Designing a nanobody against HlyU

The target is the transcriptional activator HlyU from a Gammaproteobacteria bacterium, possibly just one domain of it.

Target sequence: MSFLKNLFGSGRAKVNKKEAVTYKGFAIQPCPKNVAHGWTTEAVITFERDGQTQTHRFIRADISFSREDAVDLTLNKVQTMIDSMGEKSFRD

Starting nanobody, numbered sequentially along the chain: QVQLVESGGGLVQAEGSLRLSCLVSGDISSFYSIGWYRQAPGKQREFVARIIPNGLTIYADSVRGRFTISKDNSKKTLYLQMGSLQPEDTAVYYCRLKASSEYWGQGTQVTVSS

In silico complex, binder last:
């Protein structure tokens, strides 16, 4: 792996588009990264507000031993956040 | 606690169909996923299919289009409808529920003869 890839991550996709979910107008793409002790809890969340596409990263500290578990945990945490806060989850 | 009991396994000819059931007892109101895994002799256990609470279904590439996962909340039962079965689908099939802990059933044997 090149030095630049190590500094910015691999750039390799850890993304399976078949795992994406649309939930209450939010498009949720899980994108866990493989790290030394498992898989990160990460997603990209996209939605429309005032005719503009909003894109936000969701990151939590949890590490799962399998990629499948990381995806499921991520989707659950994002949906819980959306249920409790809605678009307020992404305010300034 | 959560208990999982699989049933519906058996011997079936290639290209045949089989439906597995997993009866869930205990509190299932707060889980991250429920699904099916399988283990063939001499191989590691592998993912087959799962459902997350919003109803999204996720399949391993090897079974996509042939298997259908579903659940009936009123019967507390998870199903796996298996079609176009091949000898390489021969395995013990396990039901798994993932919450803060993970729970496994005892497994049900599926044997696909050529």
């Amino acid at each position: 792996m090149s030095f630049l890839k190590n500094l910015f991550g691999s750039g390799r996709a850890k993304v399976n588009k078949k795992e994406a979910v649309t939930y209450k107008g939010f498009a949720i793409q899980p994108c866990p990264k493989n790290v030394a002790h498992g898989w990160t809890t990460e997603a990209v969340i996209t939605f429309e507000r005032d005719g503009q596409t909003q894109t936000h990263r969701f990151i939590r500290a949890d590490i799962s031993f399998s990629r499948e578990d990381a995806v499921d945990l991520t989707l659950n945490k994002v949906q819980t956040m959306i249920d409790s806060m809605g678009e307020k989850s992404f305010r300034d | 606690q959560v208990q999982l009991v699989e049933s519906g396994g058996g011997l079936v000819q290639a290209e045949g169909s089989l439906r597995l059931s997993c009866l869930v007892s205990g509190d299932i109101s707060s889980f991250y996923s429920i699904g099916w895994y399988r283990q063939a002799p001499g191989k590691q256990r592998e993912f087959v299919a799962r459902i997350i609470p919003n109803g999204l279904t996720i399949y391993a590439d090897s079974v996509r289009g042939r298997f259908t996962i579903s659940k009936d909340n009123s019967k507390k039962t998870l199903y796996l409808q298996m079609g176009s079965l091949q000898p390489e689908d021969t395995a013990v099939y396990y039901c798994r529920l993932k919450a803060s802990s993970e729970y496994w059933g005892q497994g049900t044997q599926v044997t696909v003869s050529s």

All structures and binding effects here are computed rather than measured, and may be mistaken.

Problem: The binder's Arg50, in CDR2, lies against target Glu68 and forms a salt bridge with Asp72. Its Ile52 touches target Asp72 and Leu75, and its Lys98, in CDR3, touches target Asp69. How do R50V, I52R and K98A affect the starting nanobody, our initial working design?

Solution: The variant probably underperforms it. No reliable binding arrangement emerges. Removing positive charges beside acidic target residues may be responsible, though the replacements cannot be judged separately.

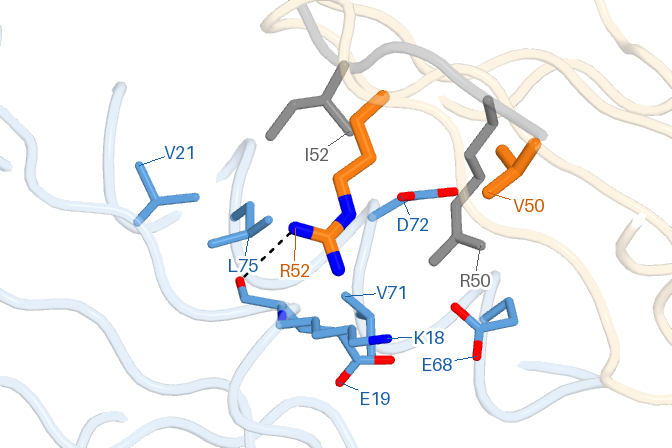
I52R and R50V near target Glu68, Asp72 and Leu75, with old side chains gray, new ones orange and target residues blue. Dashes in these pictures mark polar contacts in a single prediction; the text goes by what most predictions agree on, which may be fewer bonds.

Problem: Binder Arg50 pairs with target Asp72, while binder Arg96 and Lys98 both meet target Asp69, the arginine through a salt bridge. Were the binder to carry R50T, R96T and K98S, how would it fare?

Solution: Likely worse than the working design. Its placement becomes uncertain, plausibly because short, neutral side chains cannot offset this acidic helix's charge.

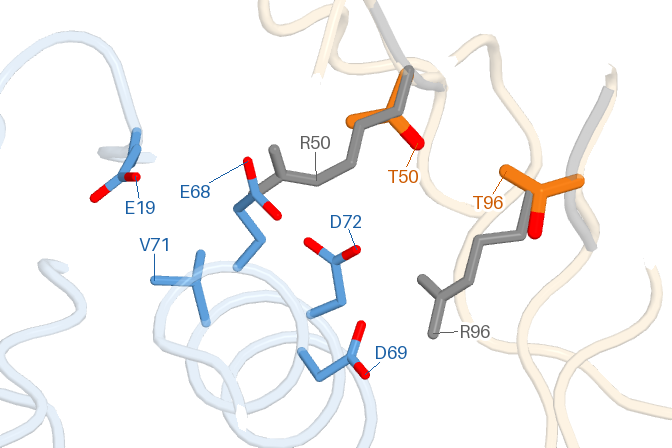
R50T and R96T, overlaid on the earlier pose, near target Glu68, Asp69 and Asp72.

Problem: Binder Leu56, in CDR2, rests on Val21 in a target strand. Does binding get worse or better with L56I?

Solution: Better, most likely, and this becomes the working design. Ile56 still touches Val21. Binder Arg50 adds a salt bridge to target Glu68, Tyr32 reaches target Asp72 and Ile52 reaches target Asn76, while Phe47 leaves target Glu68. Isoleucine's earlier branching may seat the loop more favorably while keeping the contact hydrophobic.

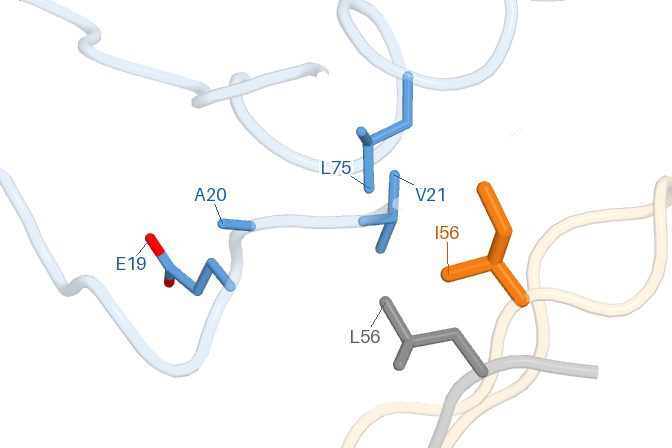
L56I beside target Val21 and Leu75.

Problem: Binder Tyr32, in CDR1, covers target Asp72, Leu73 and Asn76. Binder Arg50 bridges target Glu68 and Asp72, and binder Ile52 meets target Asp72, Leu75 and Asn76. Would Y32F, R50V and I52L help or hurt?

Solution: Hurt, and badly, by prediction. No dependable pose is found. The first and last replacements are conservative, so losing the arginine's salt bridges is the main suspect.

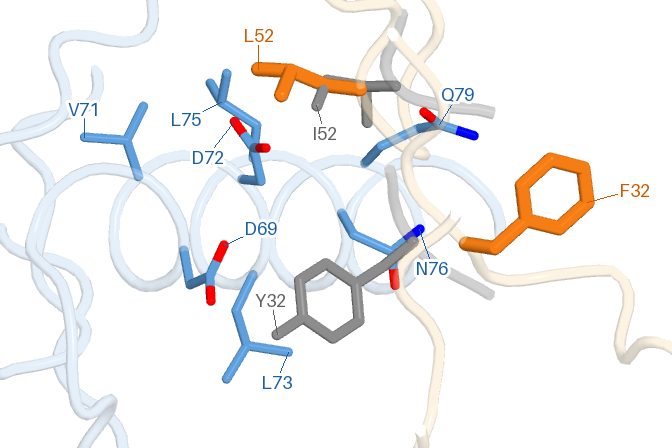
I52L and Y32F, overlaid on the earlier pose, near target Asp72, Leu73 and Leu75.

Problem: In the binder's CDR2, Asn54 hydrogen-bonds to target Gln79, Ile56 rests on target Val21, and Ile58 grazes target Asp72 and Leu75. How do N54T, I56K and I58N affect the binder?

Solution: It probably falls far below the working design, with no clear docking position. Charged and polar groups may suit the greasy Val21 and Leu75 patch poorly.

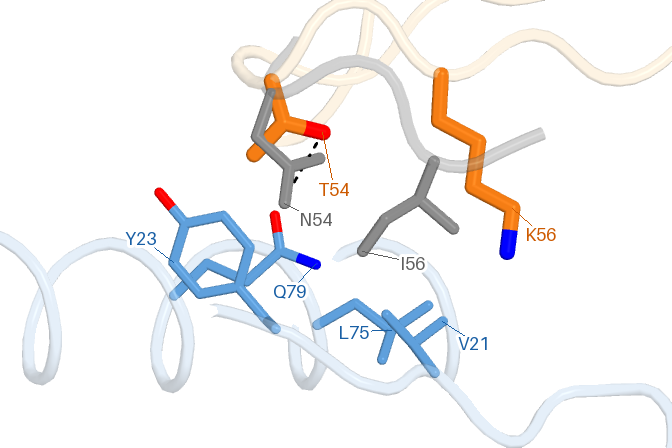
N54T and I56K near target Val21, Tyr23 and Gln79.

Problem: Binder Arg96, in CDR3, forms a salt bridge with target Asp69. How would the binder fare with R96K?

Solution: Likely worse. Yet Lys96 bridges both target Glu68 and Asp69, and binder Lys98 also pairs with Asp69. Binder Glu102 comes near Asp69, so repulsion may offset those gains, or arginine's broad, flat tip may fit better. More salt bridges need not mean a better design.

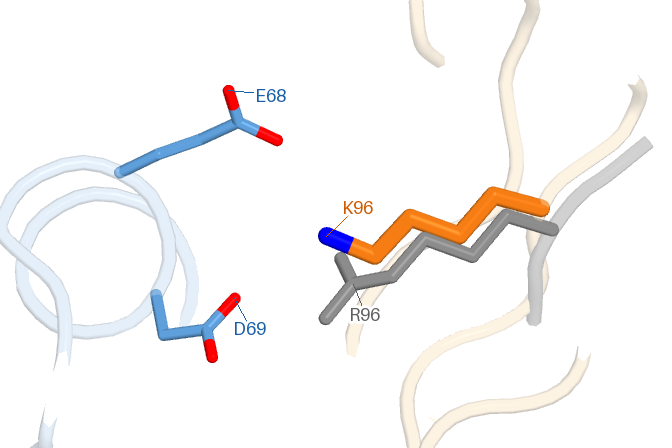
R96K beside target Glu68 and Asp69.

Problem: Binder Tyr32 lies on target Asp72, Leu73 and Asn76, binder Arg50 pairs with target Glu68 and Asp72, and binder Asn54 bonds to target Gln79. Is binding worse or better with Y32I, R50K and N54D?

Solution: Much worse, most likely, and the complex cannot be modelled with confidence. Lysine may not span the acids as arginine does, and Asp54 adds negative charge near an acidic surface, but neither effect is isolated.

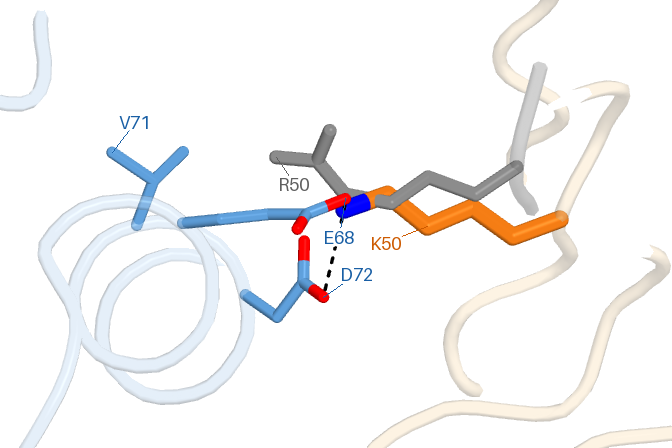
R50K near target Glu68, Val71 and Asp72.

Problem: Binder Arg50 makes salt bridges to target Glu68 and Asp72, a helical turn apart. Would R50D alone help or hurt?

Solution: It is predicted to hurt severely, leaving no trustworthy pose. Aspartate presumably turns attraction into repulsion, and it is much shorter too.

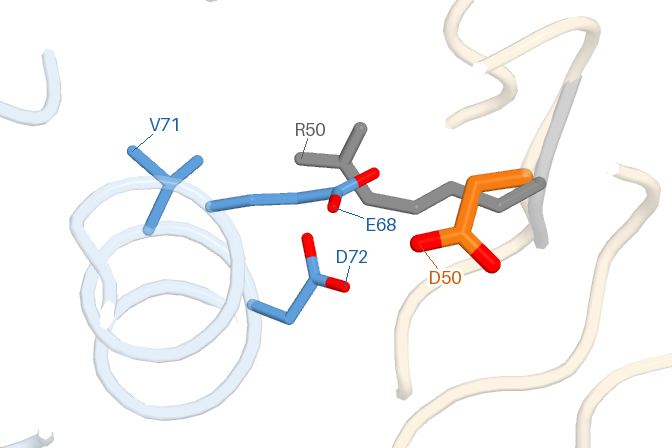
R50D, overlaid on the earlier pose, near target Glu68 and Asp72.

Problem: Binder Tyr32 contacts target Asp72, Leu73 and Asn76, while binder Ser33 and Asn54 hydrogen-bond to target Asp72 and Gln79, respectively. What do Y32L, S33D and N54S do?

Solution: The variant probably underperforms by a wide margin, and its position on the target is unresolved. Asp33 is a likely culprit, since it puts an acid where a hydroxyl bonded to Asp72.

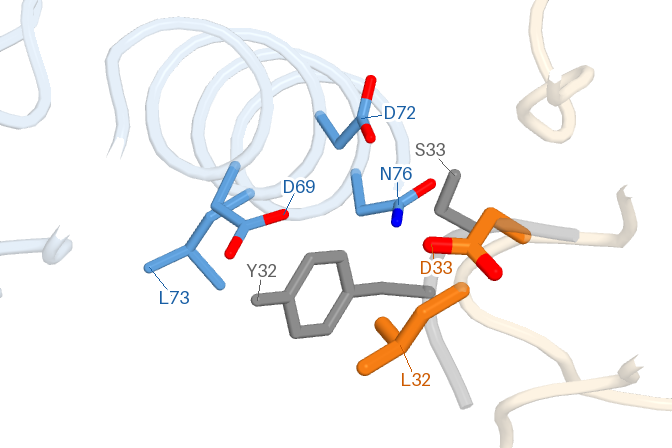
Y32L and S33D near target Asp72, Leu73 and Asn76.

Problem: Binder Tyr32 sits against target Asp72, Leu73 and Asn76. Were the binder to carry only Y32L, how would it fare?

Solution: Likely on par with the working design, which is retained. Leu32 keeps Asp72 and Leu73 and trades Asn76 for target Asp69, while binder Arg96 gains a salt bridge to target Glu68. The ring appears dispensable, and the previous step's loss seems to need its other replacements.

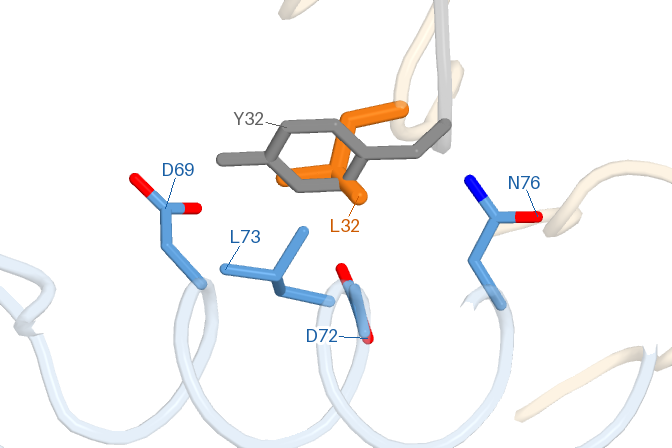
Y32L beside target Asp69, Asp72, Leu73 and Asn76.

Problem: Binder Tyr32 still touches target Asp72, Leu73 and Asn76. Does binding get worse or better with Y32F, which removes only the hydroxyl?

Solution: Worse, most likely. Phe32 keeps those neighbors and adds target Asp69, so the contacts do not explain the decline. Nor can the hydroxyl be essential, since leucine also lacks it.

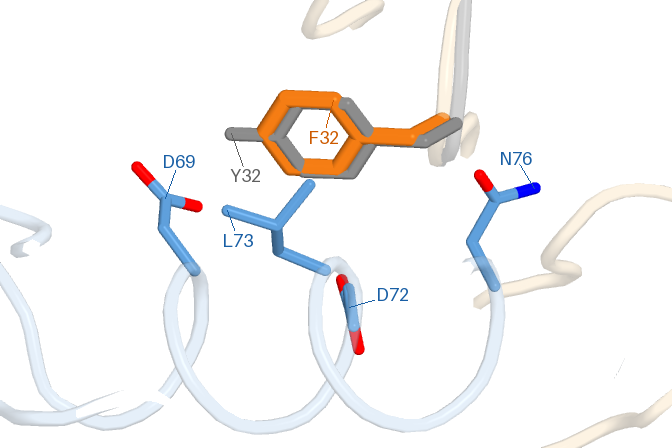
Y32F beside target Asp69, Asp72, Leu73 and Asn76.

Problem: Besides Tyr32 on target Asp72, Leu73 and Asn76, the binder has Pro53 brushing target Asn76 and Ile58 brushing target Asp72 and Leu75. Would Y32L, P53R and I58L help or hurt?

Solution: Help, according to the prediction, and all three enter the working design. Leu32 holds Asp72 and Leu73, Arg53 only skims Asn76, and Leu58 meets target Glu19. Binder Arg64 touches target Lys18 and Arg96 bridges to target Glu68, though Ile52 loses Asn76. Since Y32L alone changed little, the added positive charge or Leu58's packing may contribute.

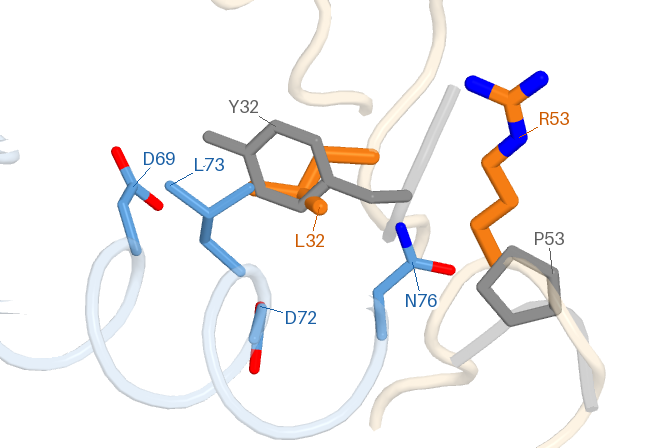
Y32L and P53R near target Asp72, Leu73 and Asn76.

Problem: Binder Ile52 lies on target Asp72 and Leu75, binder Asn54 now hydrogen-bonds to target Asn76, and binder Leu58 touches target Glu19. How do I52R, N54I and L58T affect the binder?

Solution: It probably does far worse than the working design, with no convincing pose. Arginine may be too long and polar for the space beside Leu75, although the other replacements could share the blame.

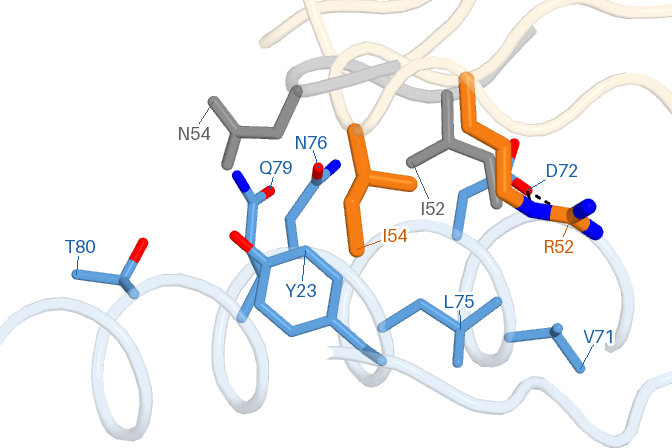
I52R and N54I near target Asp72, Leu75, Asn76 and Gln79.

Problem: Binder Lys98 rests against target Asp69. How would the binder fare with K98Y?

Solution: Likely far worse. Tyr98 touches target Asp69 and Asp72, but the binder shifts: its Leu32 leaves target Asp72 and Leu73, and its framework Tyr37 stops packing against target Glu68. A bulky, neutral ring seems to disturb the fit where a flexible positive side chain complemented the acids.

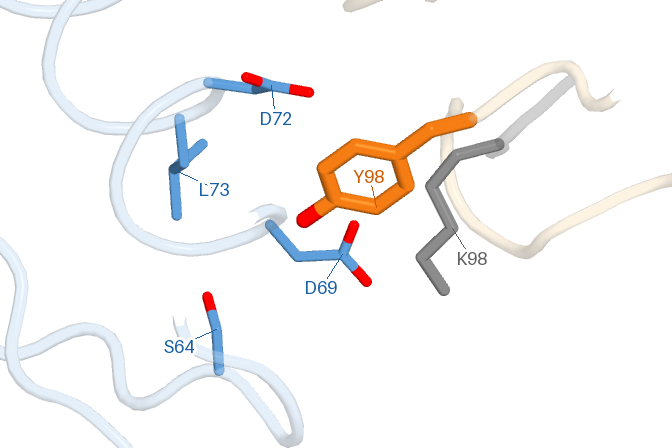
K98Y near target Asp69, Asp72 and Leu73.

Problem: Binder Leu32 meets target Asp72 and Leu73, binder Ile52 meets target Asp72 and Leu75, and binder Arg53 skims target Asn76. Is binding worse or better with L32I, I52R and R53T?

Solution: Much worse, most likely, and no arrangement is well supported. Every variant containing I52R has lost ground, suggesting a poor fit there, though it never appears alone.

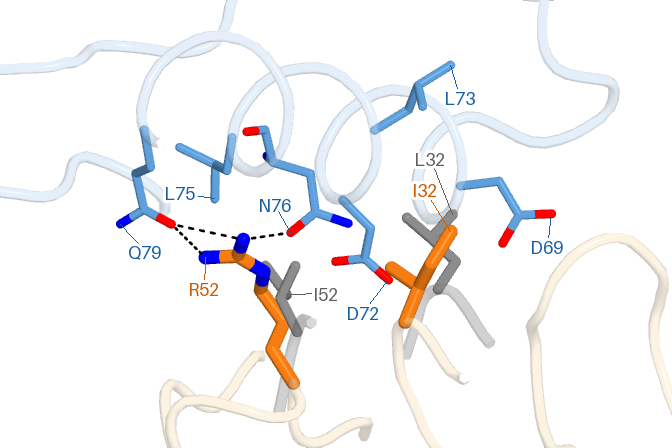
I52R and L32I near target Asp72, Leu73 and Leu75.

Problem: Binder Ser33 hydrogen-bonds to target Asp72, binder Ile52 covers target Asp72 and Leu75, and binder Arg53 grazes target Asn76. Would S33G, I52T and R53Y help or hurt?

Solution: Hurt, the prediction says. Gly33 loses the hydrogen bond and Thr52 loses Leu75. Binder Tyr37 also releases target Glu68, and Leu32 releases Asp72. Tyr53 settles on Asn76 and binder Arg50 bonds to Glu68's backbone, but these gains apparently cannot compensate.

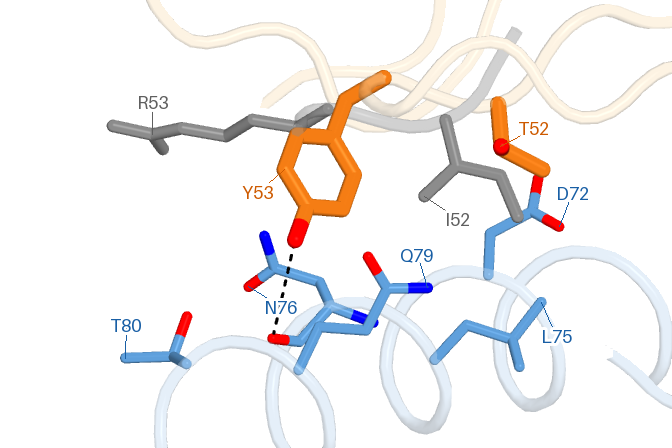
I52T and R53Y near target Asp72, Leu75 and Asn76.

Problem: Binder Arg50 both packs against and pairs with target Glu68 and Asp72. How does R50Y affect the binder?

Solution: It probably underperforms greatly, and no credible pose remains. Tyrosine offers bulk and a hydrogen-bond donor but no positive charge, which suggests that filling the space is not enough.

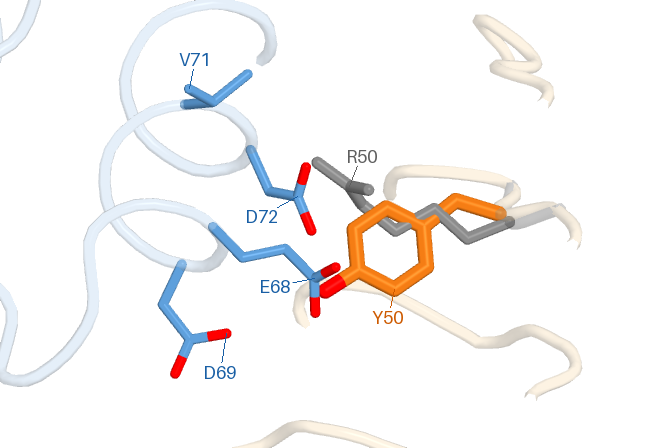
R50Y, overlaid on the earlier pose, near target Glu68 and Asp72.

Problem: Binder Leu32 and Ile52 share target Asp72 and touch target Leu73 and Leu75, respectively, while binder Arg53 brushes target Asn76. How would the binder fare with L32T, I52V and R53N?

Solution: Likely worse. Val52 keeps its neighbors and Asn53 still brushes Asn76, but Thr32 loses Leu73, and binder Arg96 loses its bridge to target Glu68. Less hydrophobic cover and less positive charge may both matter.

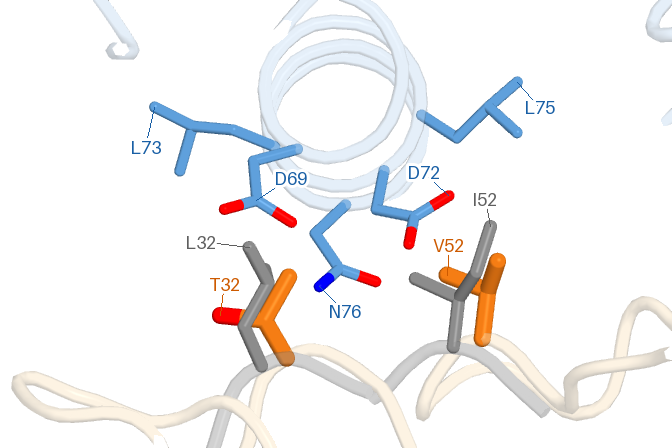
L32T and I52V near target Asp72, Leu73 and Leu75.

Problem: Binder Asn54 hydrogen-bonds to target Asn76. Does binding get worse or better with N54G?

Solution: Better, most likely, and the replacement is kept. Gly54 makes only slight contact with target Gln79, but the backbone of binder Arg53 now hydrogen-bonds to target Asn76 and Gln79, and binder Ile52 regains Asn76. Glycine's small size and flexibility may let the loop settle closer to the helix.

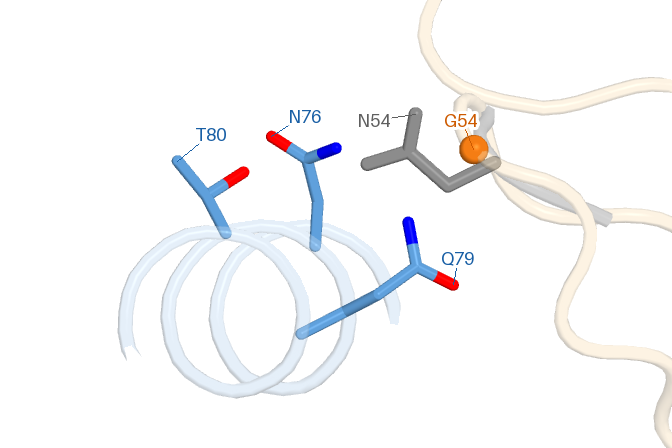
N54G near target Asn76, Gln79 and Thr80.

The best design overall carries Y32L, P53R, N54G, L56I and I58L. It is predicted to be far better than the starting nanobody, with moderate confidence in its interface.

Final sequence: QVQLVESGGGLVQAEGSLRLSCLVSGDISSFLSIGWYRQAPGKQREFVARIIRGGITLYADSVRGRFTISKDNSKKTLYLQMGSLQPEDTAVYYCRLKASSEYWGQGTQVTVSS

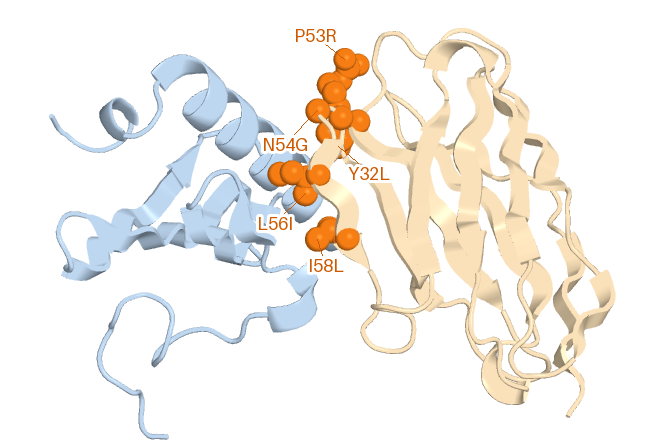
The whole final complex, with the target pale blue, the binder pale orange and side chains that differ from the start as orange spheres.

The predictions favor positive charge facing the target's acidic Glu68, Asp69 and Asp72: arginine at binder positions 50 and 96, and lysine at 98. Binder Ser33 and Tyr37 support these with hydrogen bonds to Asp72 and Glu68.

Alongside, they favor medium-sized hydrophobic binder residues: Leu32 on target Leu73, where tyrosine does about as well, Ile52 and Leu58 on target Leu75, and Ile56 against target Val21, Tyr23 and Leu75. Glycine at binder position 54 appears to help the neighboring backbone reach target Asn76 and Gln79.

They disfavor replacing binder Arg50, lysine at 96, tyrosine at 98 and phenylalanine at 32. On weaker evidence from combined replacements, they also argue against an acid at binder position 33 and charged or polar side chains at 52, 56 and 58.